# Nanobody mutations at the ribonuclease P protein component

The target was the ribonuclease P protein component from a Hydrogenedentes bacterium.

Target sequence: MPGPQAFPRHERLTRKRDFETAFKSGRRSVGSAFICYVARRESQGRKFGFAVSRKVGTAVIRNRVKRYLREFFRTHRAQIDDDTHIVVVARPAAANAGYDQCVREMRRLLGEVEVMHG

Starting nanobody (the binder, numbered sequentially): QVQLVESGGGLVQAGDSLTLSCAASGRTDNIIRDGWFRQHPGKEREFVASILWDPDFTYYADSVKGRFTISRDDVKNMVYLQMNSLKPEDTAVYYCAAEDPSVGPRRPGEYDYWGQGTQVTVSS

This is the structural model for those sequences.
Amino acid sequence: MPGPQAFPRHERLTRKRDFETAFKSGRRSVGSAFICYVARRESQGRKFGFAVSRKVGTAVIRNRVKRYLREFFRTHRAQIDDDTHIVVVARPAAANAGYDQCVREMRRLLGEVEVMHG
Amino acid sequence: QVQLVESGGGLVQAGDSLTLSCAASGRTDNIIRDGWFRQHPGKEREFVASILWDPDFTYYADSVKGRFTISRDDVKNMVYLQMNSLKPEDTAVYYCAAEDPSVGPRRPGEYDYWGQGTQVTVSS
Repeated sequence: MPGPQAFPRHERLTRKRDFETAFKSGRRSVGSAFICYVARRESQGRKFGFAVSRKVGTAVIRNRVKRYLREFFRTHRAQIDDDTHIVVVARPAAANAGYDQCVREMRRLLGEVEVMHG
Repeated sequence: QVQLVESGGGLVQAGDSLTLSCAASGRTDNIIRDGWFRQHPGKEREFVASILWDPDFTYYADSVKGRFTISRDDVKNMVYLQMNSLKPEDTAVYYCAAEDPSVGPRRPGEYDYWGQGTQVTVSS
């Protein structure tokens, strides 16, 4: 298993309350495949979570989208501000996105809400 | 154009139940979240409950957890708020709201469409 390149468990957004805060008070950026909700959370660390609708497709398709998002965050986490919670909502168009398209859109969306640098 | 109309409010006694309904016209597949808010006399509007369109993700204000349930009927274009074990402090005007990311930028926490409100009064 990859060591320092793995998606760290402590950077996974897992508490329902933290998702609620991101949806309730987070800044929103909107793309064709994804929507990002981004909330500053003082002293809570950088964390990433996702919601992938059944309208995106089959379990196989949804798992591929989740895998792309995990890989994006694993490889770009150093460029994302600390103490920031990011929730990504996948839209139906995500079913047709390749990994490179996912990266381009995610970089744009996180740049629009000023939490990704470099 | 999305229009939201609340109904089902009224006068009830403490401990009673009520169901609020929110009828939507012009609703599009772009709506990703529905919510209920309430406004007590002389106070700011406050969050009550919301439901993410897909997946089935619900969340509630602490003051209503365990007593209120939000639900949605996509066929009828209805959003419901089941309110059980009502208390006098639940007295407020209740508003339904919907989030549509395709309408453009919004301030954090704001929804894009709002209803006119329905009064709920709970007597002790």

All structures and binding outcomes described here were predicted by computation, and none was measured experimentally.

## Design 1: L52→I/P108→A

L52→I in CDR2 and P108→A in CDR3 together improved predicted binding over the starting nanobody, and both were kept. Binder I52 retained leucine's contact with target F23 and also reached target V89. Binder P108 had rested on target S25, G26 and R27, whereas alanine packed against target F23, G26 and Y37 and made a backbone hydrogen bond with G26. Binder R106 also gained a backbone bond with target R28. Unlike proline, alanine has an amide hydrogen to donate, which may have helped, although neither mutation was tested alone.

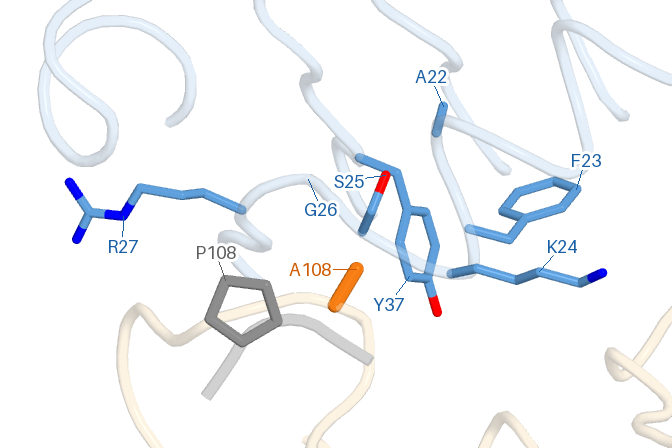
P108→A near target F23, G26 and Y37, with the old side chain in gray, the new one in orange and target residues in blue. Each close-up shows one of several predicted models, with close polar atoms joined by dashes; some don't hold up in repeat predictions, and the text doesn't count them.

## Design 2: W53→V/G104→R/P105→V

Combining W53→V in CDR2 with G104→R/P105→V in CDR3 improved predicted binding over design 1, and all three were carried forward. Binder G104 had only grazed target R28. Arginine formed a salt bridge with target E112 and a backbone hydrogen bond with target V30, despite lying near the positively charged target R108. Binder V105 kept proline's contact with target E112 and added S29, while binder position 53 moved from target K55 to S53. Better anchoring of CDR3 was a plausible explanation, but the individual contributions were not separated.

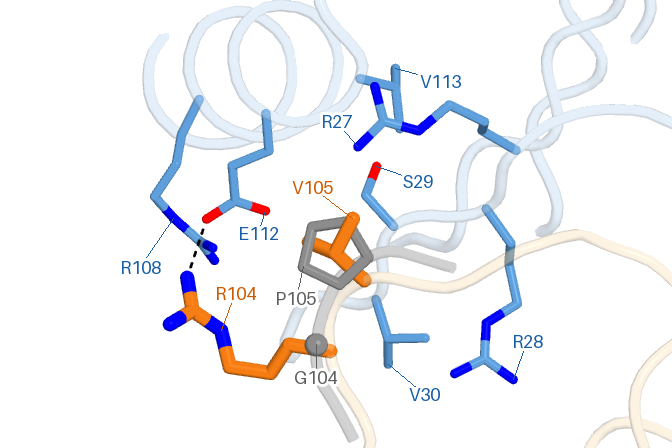
G104→R/P105→V beside target S29, V30, R108 and E112.

## Design 3: F57→P/V103→S/R104→Y

With F57→P in CDR2 and V103→S/R104→Y in CDR3, predicted binding was greatly reduced relative to design 2, which remained the best design so far. The variant could not be placed reliably on the target. Binder F57 had packed against target F19, F23 and A51, and the backbone of binder V103 had bonded to target R28. Losing the phenyl ring along with the charge that paired with target E112 may have weakened both loops at once.

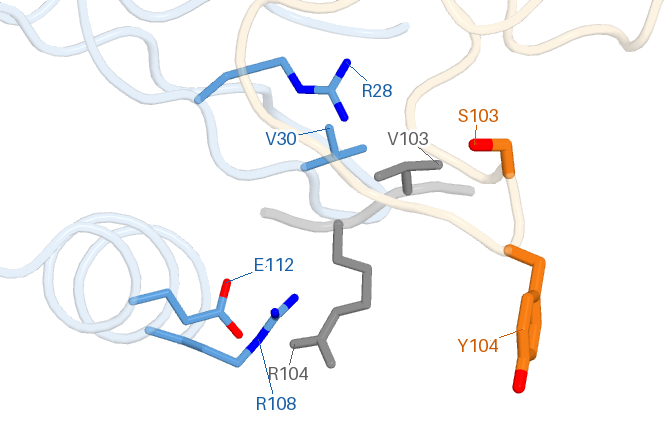
V103→S/R104→Y laid onto the earlier design's pose, with target R28, V30, R108 and E112.

## Design 4: F57→V/R104→Q/R106→K

F57→V/R104→Q/R106→K was expected to hurt binding and was discarded. Binder V57 made no stable contact, probably being too short to reach the hydrophobic patch that phenylalanine had covered. Binder Q104 lost the links to target V30 and E112 and only brushed R28. Binder K106 still lay against target R28, but without the backbone hydrogen bond. New contacts, including a hydrogen bond from binder N30 to target R91, did not compensate.

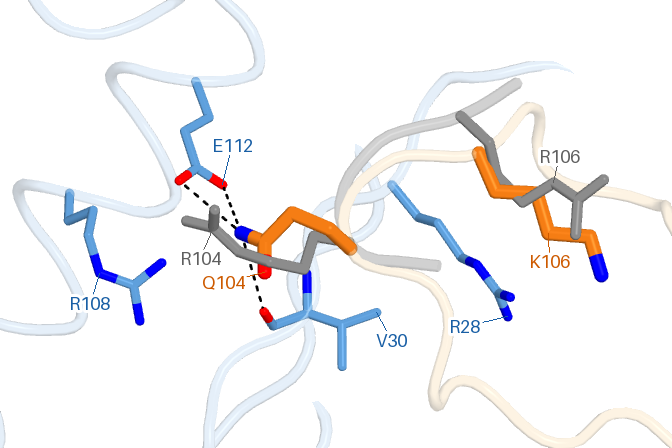
R104→Q/R106→K near target R28, V30, R108 and E112.

## Design 5: I52→W/F57→L/T58→Y

The CDR2 mutations I52→W/F57→L/T58→Y sharply reduced predicted binding, and no dependable model of the complex emerged. In design 2, binder I52 and F57 had both packed on target F23, and the backbone of binder T58 had bonded to target K16. Adding two bulky rings while removing another may have spoiled the loop's fit against this helix. None was kept.

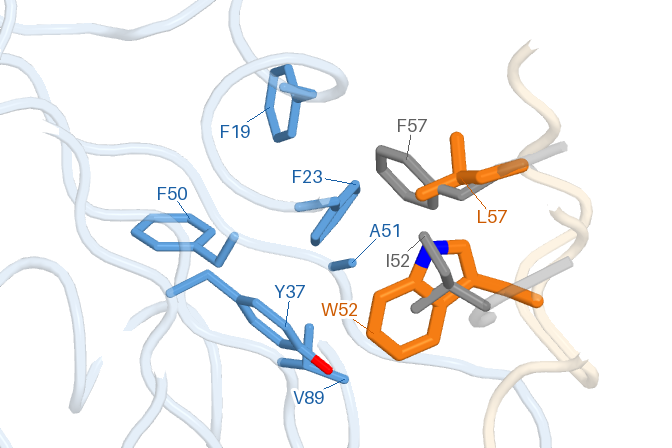
I52→W/F57→L near target F19, F23, Y37 and V89.

## Design 6: Y59→G

On its own, Y59→G in CDR2 reduced predicted binding and was rejected. Binder Y59 had lain across target K16, E20 and F23, whereas glycine was left with only marginal contact to E20. The result suggested that the tyrosine provided useful packing, since a broad ring can cover both an aromatic neighbor and the nonpolar stems of charged side chains.

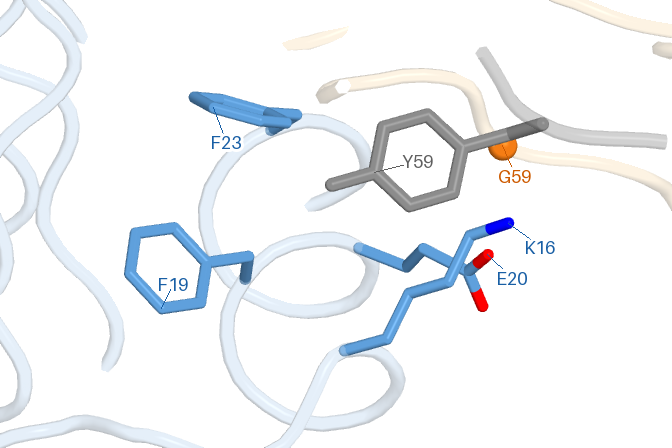
Y59→G opposite target K16, F19, E20 and F23.

## Design 7: Y59→N/V105→D

Predicted binding was severely reduced by Y59→N/V105→D, so design 2 was retained. The binder's position became too uncertain to assign contacts. Asparagine offered much less surface than tyrosine to the target helix. Aspartate, replacing a valine that had touched target S29 and E112, might also have been repelled by that glutamate.

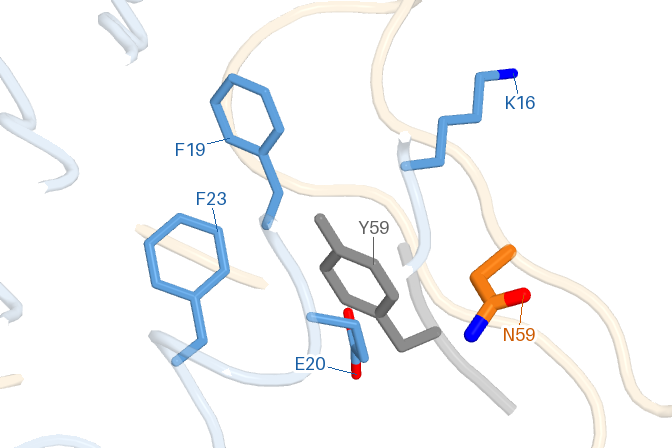
Y59→N near target K16, F19, E20 and F23.

## Design 8: R107→F

R107→F in CDR3 left predicted binding essentially unchanged and was not adopted. Arginine and phenylalanine alike only skimmed target G26 and R27. Tolerance of such different chemistry suggested that this side chain contributed little to the interface.

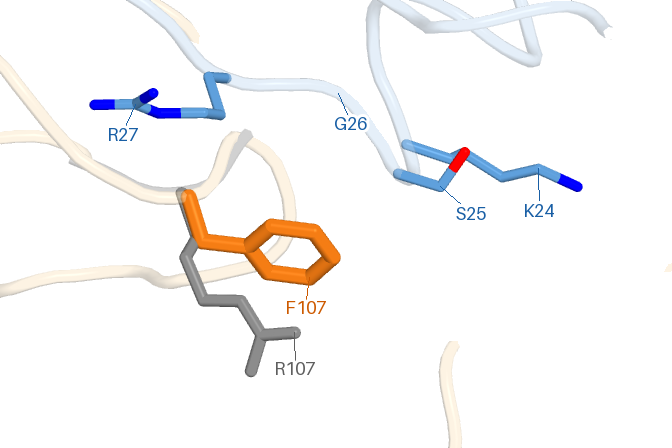
R107→F beside target residues K24 to R27.

## Design 9: I32→H/T58→W

Pairing I32→H in CDR1 with T58→W in CDR2 was expected to hurt binding, and neither was kept. Binder I32 had made a hydrophobic contact with target I35, which the more polar histidine did not maintain. Binder W58 lost the backbone hydrogen bond to target K16 and sat only loosely by K16 and E20. These losses apparently outweighed a new salt bridge between binder D29 and target R91.

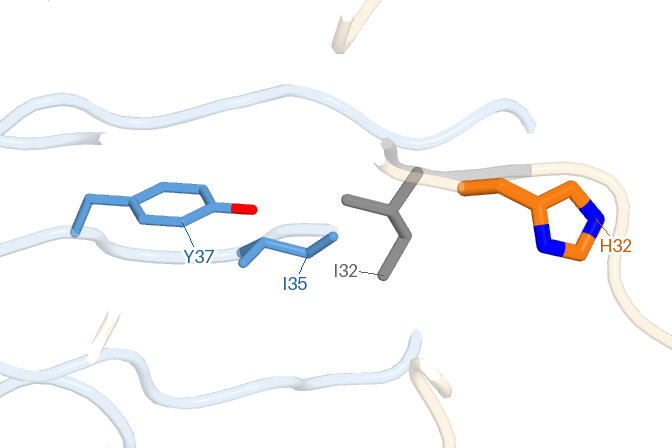
I32→H near target I35 and Y37.

## Design 10: R104→F

The single mutation R104→F reduced predicted binding, leaving design 2 in place. Phenylalanine made no lasting target contact, so the salt bridge to target E112 and the backbone bond to target V30 both disappeared. Farther away, binder F57 lost contact with target F23 and A51, and binder D74 lost its salt bridge to target K55. Together with the tyrosine and glutamine variants, this suggested that position 104 needed a long, positively charged side chain and that bulk was no substitute.

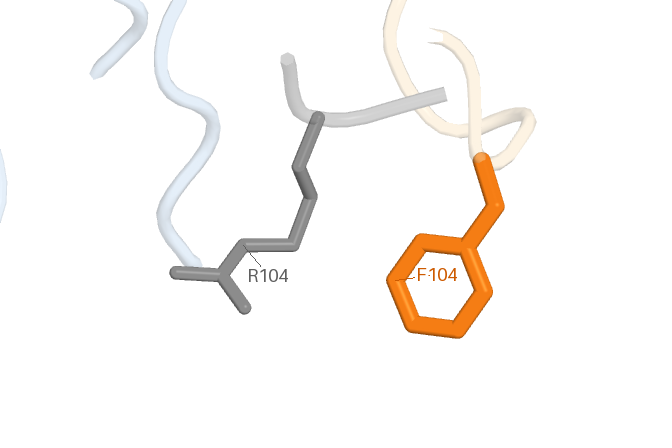
R104→F with the old binder laid onto the new pose and no target residue close enough to be drawn.

## Design 11: E99→D/R106→Q

A large reduction in predicted binding followed E99→D/R106→Q in CDR3, and the pair was dropped. Binder D99 preserved glutamate's salt bridge with target R28. Binder Q106, however, lost arginine's packing and backbone bond with target R28, and the salt bridge between binder R104 and target E112 also broke. Removing a like charge near target R28 thus brought no net benefit here, perhaps because the loop became less well seated.

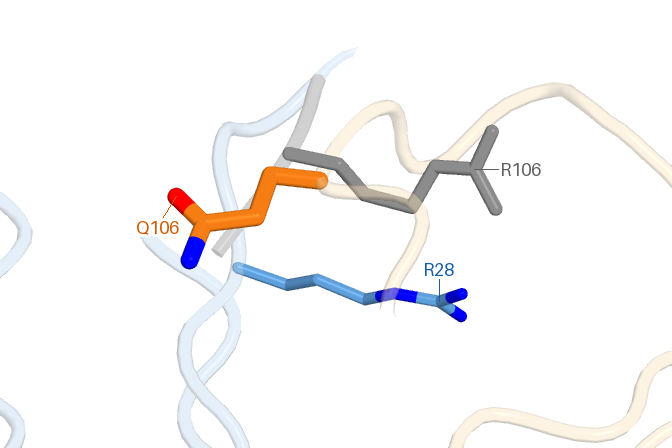
R106→Q next to target R28.

## Design 12: Y59→K/G109→D

Y59→K/G109→D was expected to hurt binding badly and yielded no credible bound arrangement, so neither mutation was kept. Lysine replaced the binder ring that had covered target K16, E20 and F23. In CDR3, binder G109 had made a backbone hydrogen bond with target F23, a close approach that might not have accommodated an aspartate side chain.

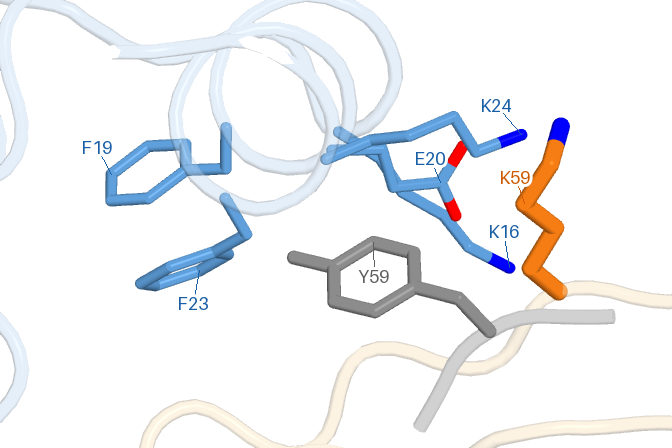
Y59→K near target K16, E20, F23 and K24.

## Design 13: F57→I/E99→R

F57→I/E99→R also reduced predicted binding greatly and was set aside. The modelled placement was unreliable, leaving only the earlier contacts as a guide. Binder E99 had paired with target R28, so arginine probably turned an attraction into a repulsion. Isoleucine at binder position 57 remained hydrophobic but lacked the ring that had met target F19 and F23.

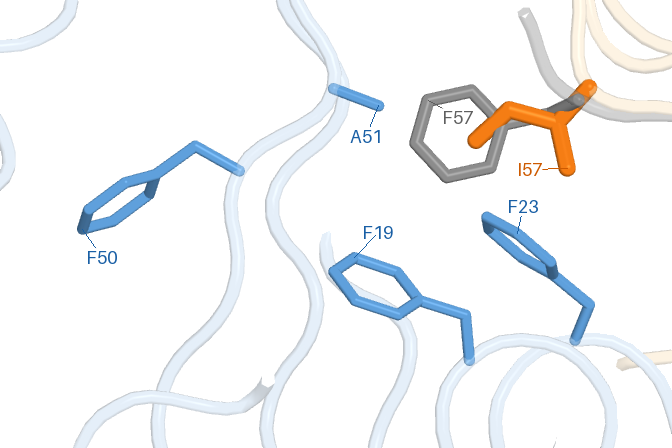
F57→I laid onto the earlier design's pose, with target F19, F23, F50 and A51.

## Design 14: N30→S/Y59→K

Relative to design 2, N30→S in CDR1 with Y59→K strongly reduced predicted binding, and both were rejected. Binder S30 gained a hydrogen bond to target R91, which asparagine had scarcely touched. Binder K59 still packed on target E20, but lost K16 and F23 and brought its positive charge near target K24. The salt bridge from binder D74 to target K55 was also lost. Given the other results at position 59, replacing tyrosine was the likelier cause.

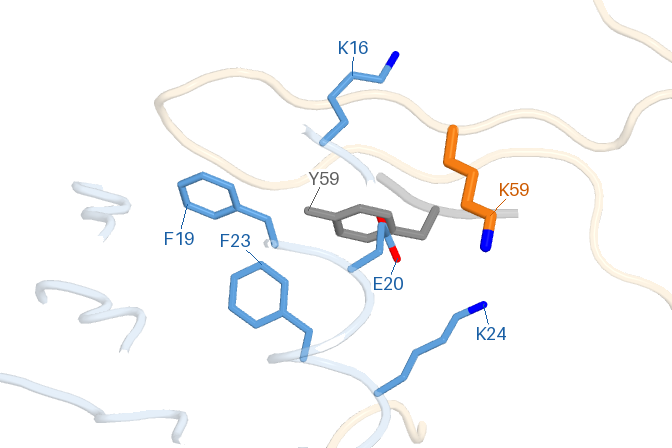
Y59→K opposite target K16, F19, E20, F23 and K24.

## Design 15: F57→L/A108→E

Predicted binding was reduced by F57→L/A108→E, which was not carried forward. The binder shifted on the target, and neither new residue held a consistent contact. Gone were the packing of binder F57, the backbone bond from binder A108 to target G26, and the links from binder R104 to target V30 and E112. Glutamate may have been too large for alanine's site, although leucine could equally have caused the shift.

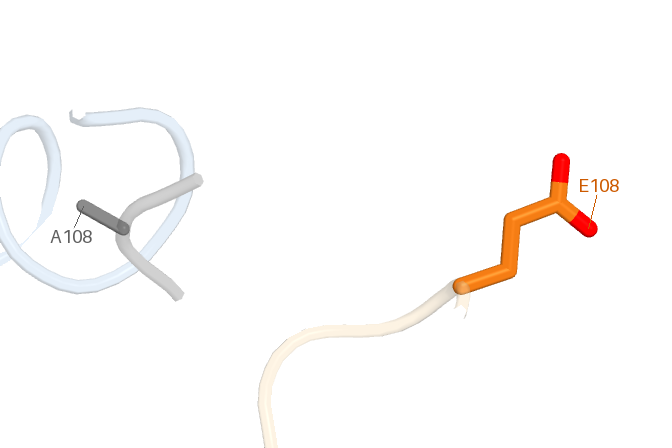
A108→E with the old binder laid onto the new pose and no target residue close enough to be drawn.

## Design 16: P101→S

P101→S in CDR3 greatly improved predicted binding over design 2, making this the best design so far. Proline had been only loosely in touch with target V30 and R91, whereas serine packed on V30. Binder I32, D54 and P55 gained contacts with target R28, K55 and A51, respectively, although others were lost, including that of binder Y59 with target F23. Releasing proline's backbone constraint may have let the loop settle, but the contacts alone did not explain the size of the gain.

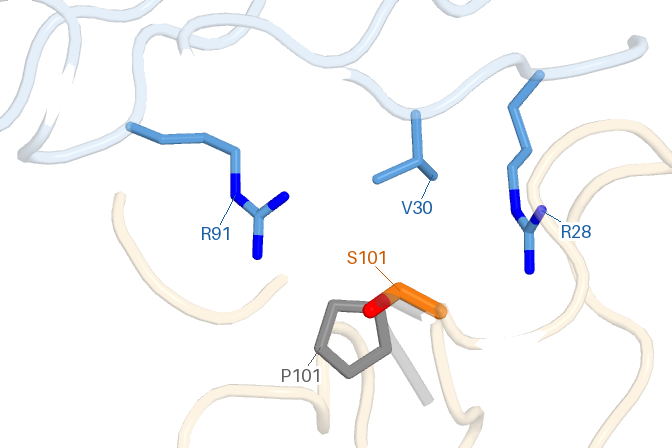
P101→S near target R28, V30 and R91.

## Design 17: P55→A/D56→E

Added to design 16, the CDR2 mutations P55→A/D56→E were expected to help binding and were kept. Binder A55 retained proline's contact with target V89 but not A51. Binder D56 had made no persistent contact, while the longer glutamate packed against target S53 and K55. Binder V53 and D54 gained hydrogen bonds with target K55 and S53, respectively, and binder D54 traded its contacts with target K55 for R91. Longer acidic reach and a freer backbone may both have suited this basic patch.

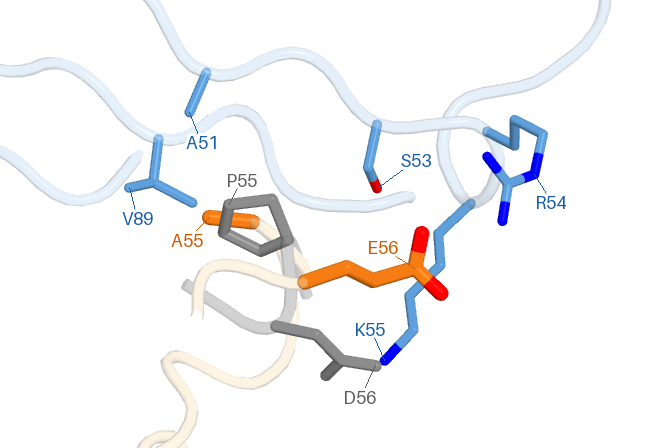
P55→A/D56→E beside target A51, S53, K55 and V89.

## Final design and the target's preferences

Design 17 was the best overall, with a confidently modelled interface and greatly improved predicted binding relative to the start. It carried L52→I/W53→V/P55→A/D56→E/P101→S/G104→R/P105→V/P108→A.

Final sequence: QVQLVESGGGLVQAGDSLTLSCAASGRTDNIIRDGWFRQHPGKEREFVASIIVDAEFTYYADSVKGRFTISRDDVKNMVYLQMNSLKPEDTAVYYCAAEDSSVRVRRAGEYDYWGQGTQVTVSS

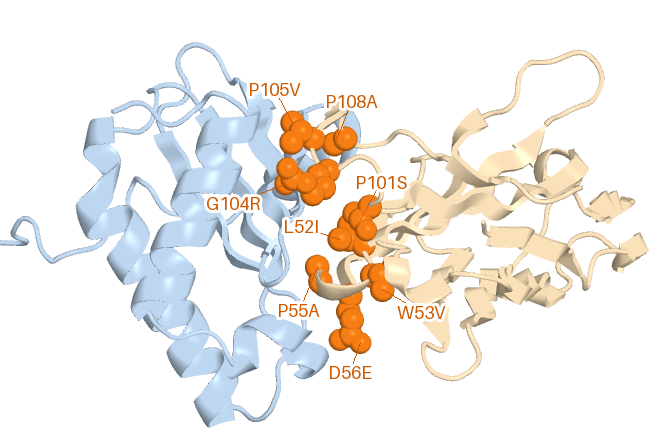
The final complex, with the target in pale blue, the binder in pale orange and side chains that differ from the start as orange spheres.

The predictions favored aromatic binder residues F57 and Y59 against the target helix spanning K16 to K24, with aliphatic I52 on target F23 and I32 on target I35. The evidence was direct for Y59, whereas F57 was only ever replaced alongside other mutations.

In CDR3, they favored backbone hydrogen bonds along target G26 to V30, with small residues at binder positions 101 and 108, valine at 105 and arginine retained at 106. Favored designs also paired charges: binder R104 with target E112, E99 with target R28, D54 with target R91, and framework D74 with target K55, which binder E56 also touched. Binder position 107 appeared tolerant.

The predictions argued against non-aromatic residues at binder positions 57 and 59, an uncharged residue at 104 and proline at 101. More tentatively, because these changes came in combinations, they disfavored large rings at 52 and 58, histidine at 32, a positive charge at 99, and acidic residues at 105, 108 and 109.